The binder covers one exposed strand edge of a β-sheet on the target and the sheet surface beside it. This surface mixes greasy patches with acidic and basic side chains. The target is a DUF1579 domain-containing protein from Flavobacteriaceae, and the binder is a 77-residue minibinder. Structures and outcomes alike are computed, not measured: each effect comes from comparing the interface scores that a structure prediction model gives to two designs.

Target sequence: MTKTIDSRFVGKWKGSDEGKVIPGQINFWMMHRKINGTFEIIFETHYEDGTAEQFFETGNWYVIDDVFYEYRESDEQTDAYQFEFLSPQIIQFIEINSDNENLYIFKDYKLIEN

Starting binder sequence: SVVQIIIKYNPETGLYDLKLSEENEKVFEEYFGRKSGVVTKEEAIEALEAFREKVKETDDLKFAGDSLLIKGLKEAQ

Predicted structure:
Amino acid sequence: MTKTIDSRFVGKWKGSDEGKVIPGQINFWMMHRKINGTFEIIFETHYEDGTAEQFFETGNWYVIDDVFYEYRESDEQTDAYQFEFLSPQIIQFIEINSDNENLYIFKDYKLIEN
Amino acid sequence: SVVQIIIKYNPETGLYDLKLSEENEKVFEEYFGRKSGVVTKEEAIEALEAFREKVKETDDLKFAGDSLLIKGLKEAQ
């Protein structure tokens, strides 16, 4: 199995769960995937009481056999996703091994850069 | 995960409690000349704008960058 760096995923991307996943909170993220197979992500959570938190993660990303993998340095866990490019600027991800009752689907929207 | 910023409104004082990562605390101290902690709404907005500028200068997402917190604070009563 050969890890590949699929250049289509490179760049800065943003997304949100739109408050549809966890009651009482809305999550946003900004992902920067680099051509060298590293990534940085900012996650921002807004709570109903007006509290908000922003936190940062780093790691590595790669593709094997059309499955997207994301290794997180903080807890040394690897998540796997099926993916589909809805356009060059919109990626839909579906978490692999999700409980059928809790299927996690999200989208990354590419930020425009010069 | 590394917490970059926690911001909490205190309705009894009308002020905001800030907790910042080391990198963002340095930016705050450079801008305001003091440590963070309790700030006004205006100070919180200025701090978030300063963090955003640091991201633009360095392309380093360890700083609290393109955040929706600024919009939310400006729209608050």
């Amino acid at each position: 199995m050969t890890k590949t760096i699929d250049s289509r995923f490179v760049g800065k991307w943003k997304g949100s769960d739109e408050g549809k996943v966890i009651p009482g909170q809305i999550n946003f993220w900004m992902m920067h995937r680099k051509i060298n197979g590293t990534f940085e992500i900012i996650f921002e959570t807004h709570y109903e009481d007006g509290t908000a938190e922003q936190f940062f993660e780093t790691g590595n990303w790669y593709v094997i056999d059309d499955v997207f993998y994301e290794y997180r340095e903080s807890d040394e866990q690897t998540d796997a996703y099926q993916f589909e490019f809805l356009s060059p600027q919109i990626i839909q991800f579906i978490e692999i091994n999700s409980d059928n009752e809790n299927l996690y689907i999200f989208k990354d929207y590419k930020l425009i850069e010069n | 995960s590394v917490v970059q910023i926690i911001i909490k409104y205190n309705p009894e004082t009308g002020l905001y409690d800030l907790k910042l990562s080391e990198e963002n605390e340095k930016v705050f101290e450079e801008y305001f000349g003091r440590k963070s902690g309790v700030v006004t709404k205006e100070e919180a907005i200025e701090a978030l704008e300063a963090f955003r500028e640091k991201v633009k200068e360095t392309d380093d997402l360890k700083f609290a960058g393109d955040s929706l917190l600024i919009k939310g604070l400006k729209e608050a009563q």

In the starting model, the binder's first strand runs along the target's edge. Val2, Gln4, Ile5 and Ile7 of the binder form backbone hydrogen bonds with Phe56, Gln54 and Ala52 of the target. The binder's third helix lies across the sheet: its Leu61 meets the target's Ile42 and Phe56, its Leu68 meets Phe28, and its Leu69 meets Glu44 and His46. The parent is always the best design so far.

## Trial 1

Q: The edit L61V trims a leucine on the binder's third helix. How should the variant be ranked against the parent in predicted binding?

A: Level with it, so the parent stays. Leu61 touches the target's Ile42 and Phe56. Val61 keeps both and adds Glu40, while the binder's Leu69 loses its contact with His46. Valine is smaller but still hydrophobic, which may be why this greasy spot tolerates it.

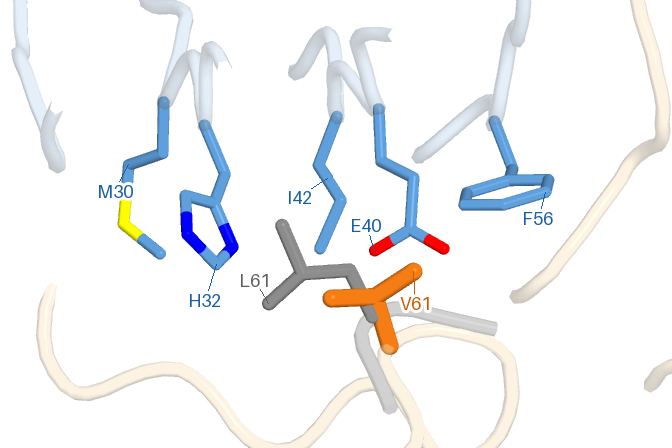
L61V, with the old side chain in gray, the new one in orange and the target's Met30, His32, Glu40, Ile42 and Phe56 in blue. Each close-up shows one of several predicted models, with close polar atoms joined by dashes; the text counts only contacts that most of the models share.

## Trial 2

Q: Three edits arrive together: S1N at the start of the chain, I7A on the first strand and L69K on the third helix. Does the variant retain, exceed or fall short of the parent's predicted binding?

A: It falls short, and the parent stays. In the parent, Ser1 touches the target's Glu57, Ile7 pairs with Ala52, and Leu69 covers Glu44 and His46. The model finds no reliable placement for the variant, so its new contacts cannot be read. Two of the edits remove hydrophobic bulk, a likely cost, but the blame cannot be divided.

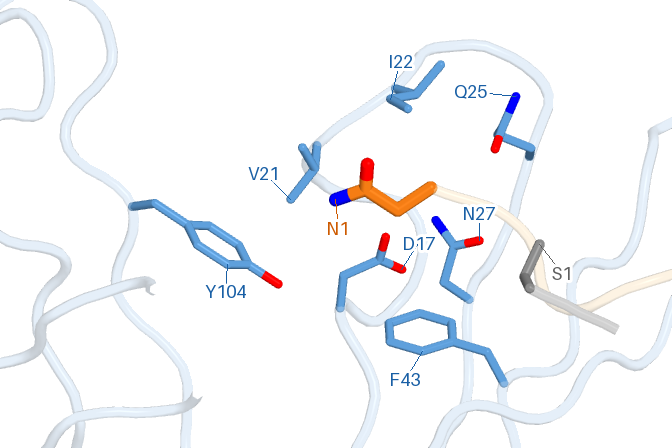
S1N laid onto the earlier design's pose, with the target's Asp17, Val21, Ile22, Gln25, Asn27, Phe43 and Tyr104.

## Trial 3

Q: Now K8L on the first strand joins L68Q and L69Y on the third helix. Would these edits damage the modelled interface?

A: Yes, predicted binding suffers, and the parent stays. Lys8 only grazes the target's Thr51, but Leu68 rests on Phe28 and Leu69 on Glu44 and His46. The variant has no trustworthy pose to compare. Gln68 swaps a greasy side chain for a polar one beside Phe28, which may hurt, though three edits share the result.

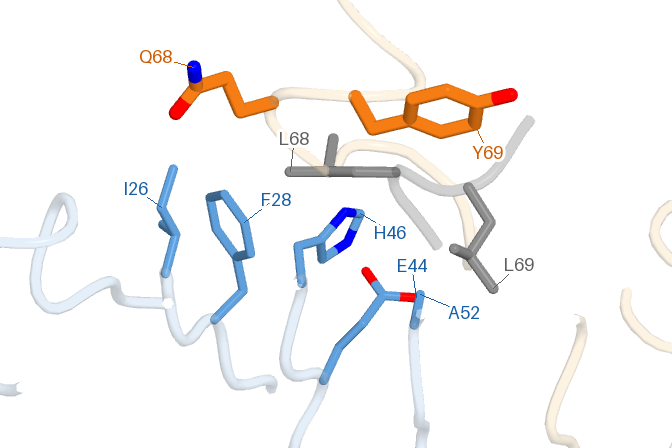
L68Q and L69Y laid onto the earlier design's pose, with the target's Ile26, Phe28, Glu44, His46 and Ala52.

## Trial 4

Q: Consider V2E on the first strand together with L69Y on the third helix. Do they raise, lower or preserve predicted binding?

A: They lower it, and the parent stays. Val2 pairs through its backbone with the target's Phe56, and Leu69 covers Glu44 and His46. Once again the model does not settle on a dependable pose. A negative charge at position 2, close to the target's acidic Glu57, is a plausible problem, but L69Y may contribute too.

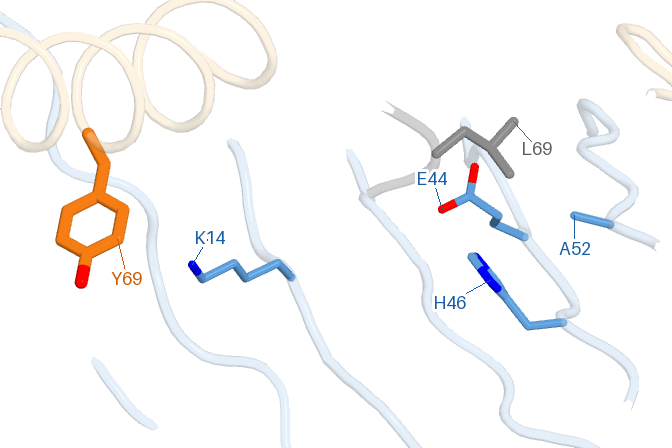
L69Y laid onto the earlier design's pose, with the target's Lys14, Glu44, His46 and Ala52.

## Trial 5

Q: L68N and G72A both fall on the third helix. Is this variant worth pursuing for binding?

A: Yes, it is predicted to bind better, and it becomes the parent. Asn68 keeps what Leu68 had: contact with the target's Phe28 and a backbone hydrogen bond to Glu44. Ala72 just reaches His46, where Gly72 had no steady contact. Leu69 lets go of Glu44. These small changes do not explain the gain, and the two edits share the credit.

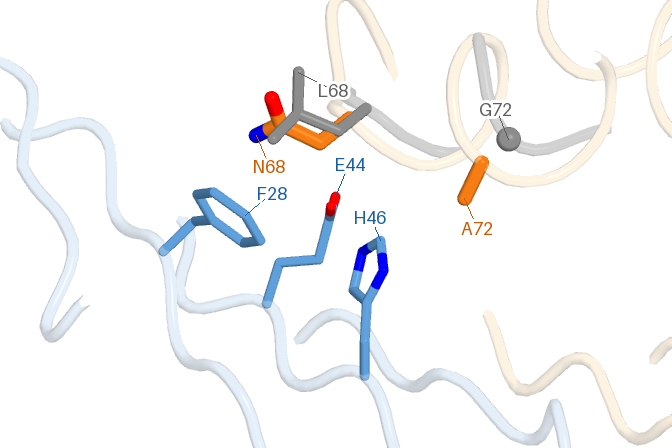
L68N and G72A, with the target's Phe28, Glu44 and His46.

## Trial 6

Q: How should the L69F variant, with an aromatic ring on the third helix, be ranked against the parent?

A: Below it, by prediction, so the parent stays. Leu69 touches the target's His46 and Ala52. Phe69 touches both and also reaches Glu44, Glu53 and Gln54. More contacts come with a worse result, so the contacts alone do not explain it. The larger ring may simply fit less comfortably here.

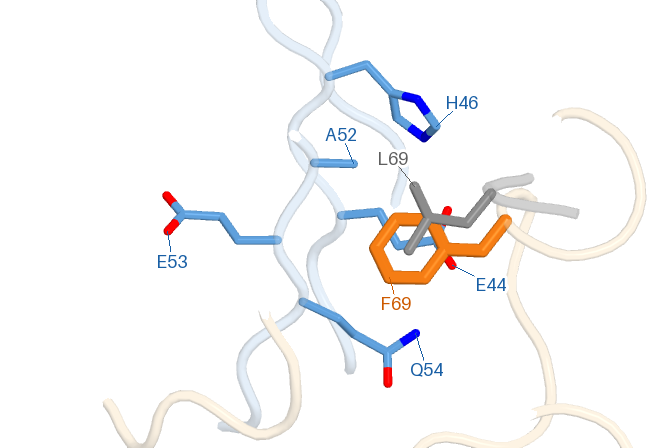
L69F, with the target's Glu44, His46, Ala52, Glu53 and Gln54.

## Trial 7

Q: S67L puts a greasy side chain on the third helix. Does the variant retain, exceed or fall short of the parent's predicted binding?

A: It exceeds it and becomes the parent. Ser67 offers a hydrogen bond to the target's Glu44. Leu67 gives that up but spreads over Phe28, Trp29, Met30 and Glu44. The binder's Gly65 and Leu69 also gain contacts with Gln54, while Ser1 loses two backbone hydrogen bonds. The likely reason is hydrophobic: leucine suits the greasy trio better than serine.

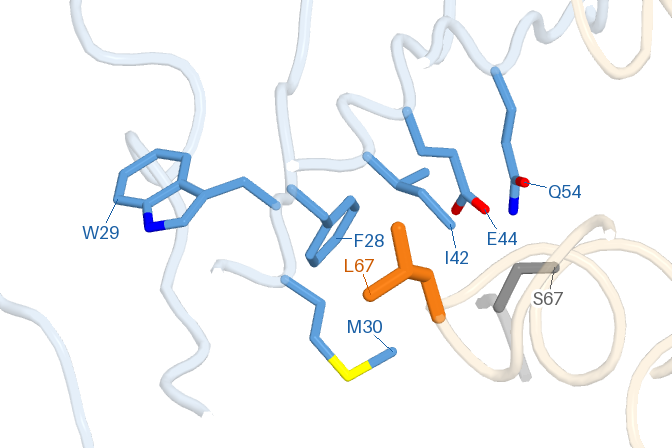
S67L, with the target's Phe28, Trp29, Met30, Ile42, Glu44 and Gln54.

## Trial 8

Q: N68R and A72G change the third helix at two places. Would they damage the modelled interface?

A: Yes, predicted binding suffers badly, and the parent stays. Asn68 touches the target's Phe28 and bonds through its backbone to Glu44, while Ala72 only brushes His46. The variant's pose is too uncertain to read. Arginine's charge could in principle suit Glu44, so its much greater size may be the trouble, but A72G is not ruled out.

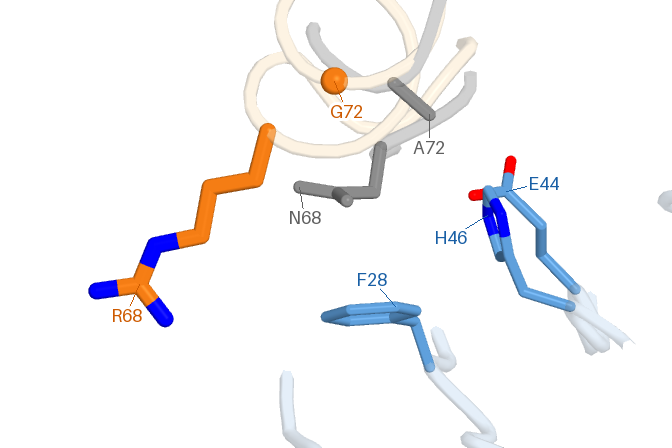
N68R and A72G laid onto the earlier design's pose, with the target's Phe28, Glu44 and His46.

## Trial 9

Q: Consider S1N and Q4V at the first strand's end of the interface, with L69K on the third helix. Do they raise, lower or preserve predicted binding?

A: They lower it by a wide margin, and the parent stays. Asn1 and Val4 hold their places and even add neighbors. Lys69, however, touches only the target's Ala52, where Leu69 had met Glu44 and Gln54. The whole pose also shifts. Losing a greasy side chain at 69 may matter most, but the three edits cannot be separated.

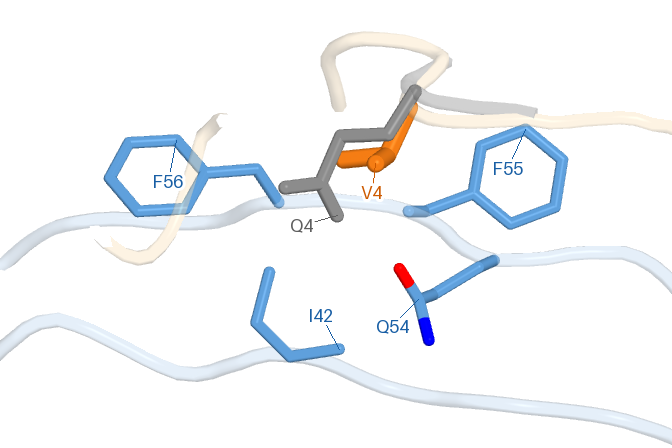
Q4V, with the target's Ile42, Gln54, Phe55 and Phe56.

## Trial 10

Q: Q4R and K8Y sit on the first strand. Is this variant worth pursuing for binding?

A: No, it is predicted to bind worse, and the parent stays. Arg4 keeps the backbone pairing with the target's Gln54 and adds contact with Ile42, while Tyr8 only skims Thr51, as Lys8 did. Elsewhere, the binder's Ile7 loses its contact with Ala52, and its Asp66 comes near Glu44. Those two like charges may repel, a possible cost of the pair of edits.

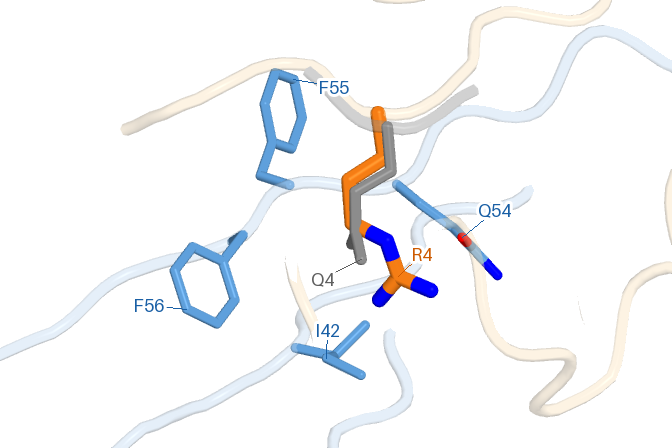
Q4R, with the target's Ile42, Gln54, Phe55 and Phe56.

## Trial 11

Q: D59N lies in the loop before the third helix, and L67Q on the helix itself. How should the variant be ranked against the parent?

A: Far below it, by prediction, so the parent stays. Asn59 swaps a salt bridge with the target's Lys12 for a hydrogen bond. Gln67 keeps no steady contact, where Leu67 had covered Phe28, Trp29, Met30 and Glu44. The lost hydrophobic cover is a likely cause, though D59N may add to it.

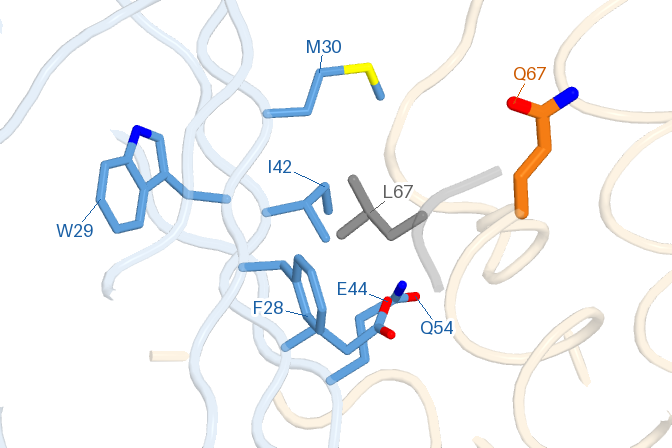
L67Q, with the target's Phe28, Trp29, Met30, Ile42, Glu44 and Gln54.

## Trial 12

Q: Q4G strips a side chain from the first strand while L61F enlarges one on the third helix. Does the variant retain, exceed or fall short of the parent's predicted binding?

A: It retains it, and the parent stays. Gly4 keeps the backbone pairing with the target's Gln54 but loses Phe56. Phe61 holds on to Met30, Glu40, Ile42 and Phe56 and adds Lys12, His32 and Ile41. The larger greasy ring may offset what Gly4 gives up.

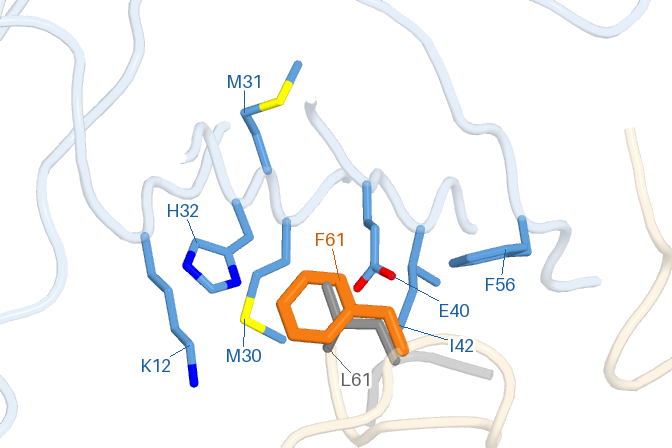
L61F, with the target's Lys12, Met30, Met31, His32, Glu40, Ile42 and Phe56.

## Trial 13

Q: Here Q4G stands alone, on the same parent. Would it damage the modelled interface?

A: Yes, predicted binding suffers, and the parent stays. The backbone pairing with the target's Gln54 survives, but the side chain's contact with Phe56 is gone, and the binder's Leu69 loses Gln54. A side chain at position 4 therefore seems to matter. Set beside the previous trial, this suggests that L61F compensates when the two are combined.

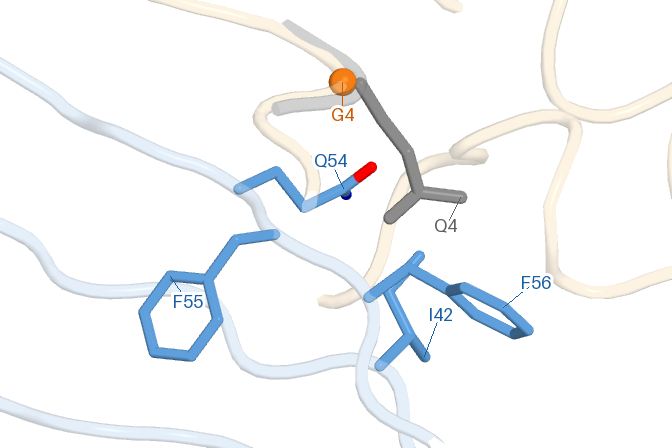
Q4G, with the target's Ile42, Gln54, Phe55 and Phe56.

## Trial 14

Q: Consider G65S on the third helix. Does it raise, lower or preserve predicted binding?

A: It raises it, and the variant becomes the parent. Gly65 has only a backbone hydrogen bond to the target's Gln54. Ser65 forms hydrogen bonds to both Glu44 and Gln54. Ser1 also regains its backbone bonds to Glu57 and Ser74, although Asp59 loses its salt bridge with Lys12. A small polar side chain probably suits these two polar neighbors.

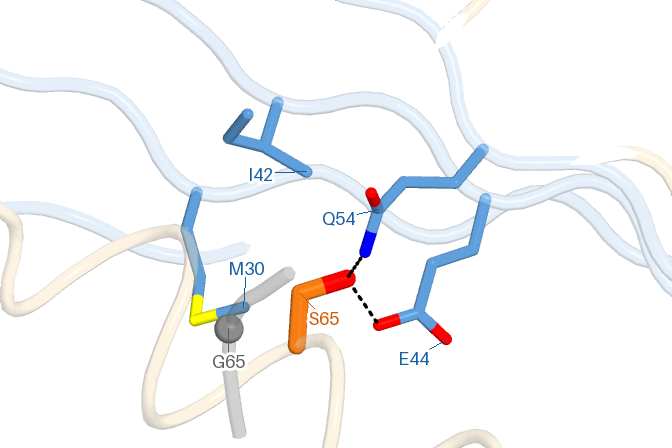
G65S, with the target's Met30, Ile42, Glu44 and Gln54.

## Trial 15

Q: K8E reverses a charge on the first strand. Is this variant worth pursuing for binding?

A: No, it is predicted to bind far worse, and the parent stays. Lys8 rests against the target's Thr51, and Glu8 hardly reaches it. Ser1 loses its backbone bonds and Tyr9 its contact with Asp49, though Asp59 regains Lys12. A negative charge may be unwelcome near acidic Asp49 and Glu53, but the contacts do not fully account for so large a drop.

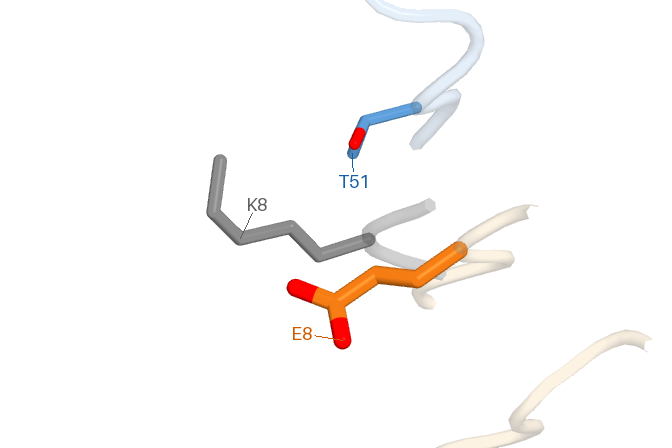
K8E, with the target's Thr51.

## Trial 16

Q: S1R and Q4L change the first strand's end of the interface, and A64E the third helix. How should the variant be ranked against the parent?

A: Above it, by prediction, and it becomes the parent. Arg1 still touches the target's Phe55 and Glu57 but loses the backbone bonds Ser1 had. Leu4 keeps its pairing and adds Ile42. Glu64 keeps Met30 and gains a salt bridge with Lys14. Greasy contact and opposite charges both plausibly help, but the three edits share the credit.

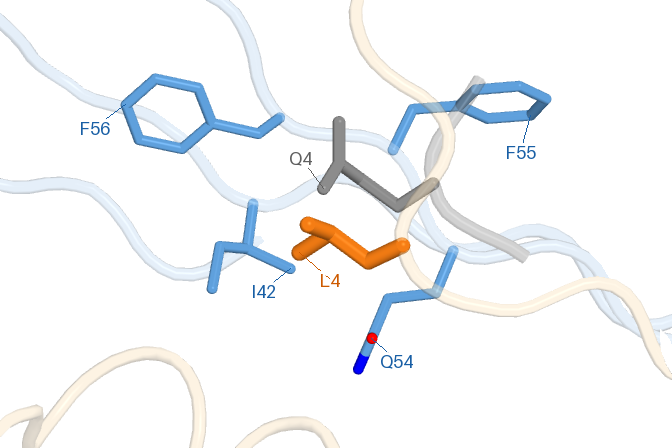
Q4L, with the target's Ile42, Gln54, Phe55 and Phe56.

## Trial 17

Q: A72L enlarges a side chain near the end of the third helix. Does the variant retain, exceed or fall short of the parent's predicted binding?

A: It retains it, and the parent stays. Leu72 settles against the target's His46, which Ala72 only brushes. Meanwhile Glu64 loses its salt bridge with Lys14, Ser65 its contact with Met30, and Asn68 a hydrogen bond to Glu44. The gain and the losses may cancel out.

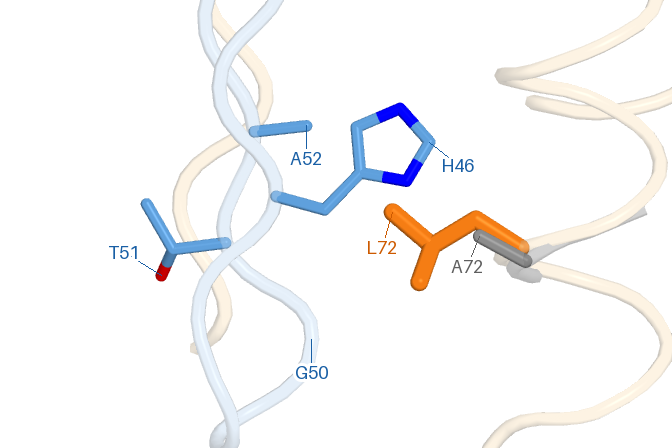
A72L, with the target's His46, Gly50, Thr51 and Ala52.

## Trial 18

Q: I7A shortens a side chain in the middle of the first strand. Would it damage the modelled interface?

A: Yes, predicted binding suffers severely, and the parent stays. Ile7 pairs through its backbone with the target's Ala52, and the variant has no dependable pose in which to check that pairing. Alanine can form backbone bonds too, so the lost hydrophobic bulk is the likelier cause.

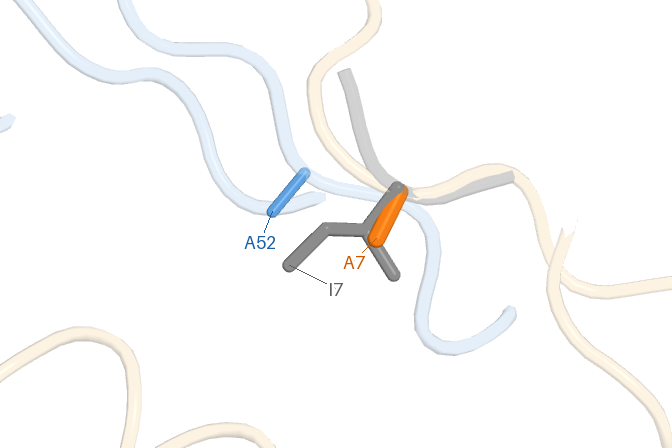
I7A laid onto the earlier design's pose, with the target's Ala52.

## What this target wants from a binder

The best design overall is the variant from trial 16, predicted to be far better than the start. It carries S1R, Q4L, A64E, G65S, S67L, L68N and G72A.

Final binder sequence: RVVLIIIKYNPETGLYDLKLSEENEKVFEEYFGRKSGVVTKEEAIEALEAFREKVKETDDLKFESDLNLIKALKEAQ

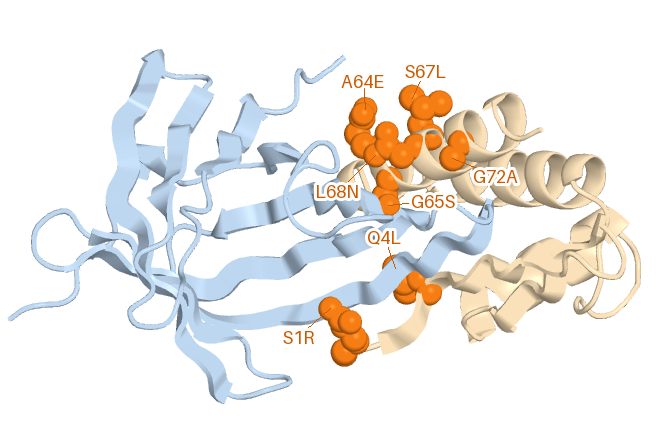
The whole final complex, with the target in pale blue, the binder in pale orange and the side chains that differ from the start as orange spheres.

The predictions favor a first strand that pairs with the target's edge from Ala52 to Phe56 and carries greasy side chains. Isoleucine at 7 looks essential, since alanine alone is very costly. Position 4 needs a side chain: glycine alone hurts, and leucine appears in the best design, though its own share is unproven. Lysine at 8 should not become glutamate. A charge at position 2 is a doubtful choice, tested only alongside L69Y.

On the third helix, leucine at 67 suits the target's Phe28, Trp29 and Met30, and serine at 65 suits Glu44 and Gln54. Both gained when tested alone. Position 61 accepts valine in place of leucine, and phenylalanine there seems to offset a loss at position 4. Leucine at 69 is best left in place: phenylalanine alone is worse, and tyrosine and lysine appear only in losing combinations. Asparagine at 68 came in with a winning pair, while arginine there came with a steep loss. Extra bulk at 72 brings no gain.

Charge calls for matching. Glutamate at 64 can reach the target's Lys14, and Asp60 pairs with Lys12 in the final model, but acidic groups near the target's own acids are a risk. Finally, more contacts do not guarantee a better prediction, as L69F shows.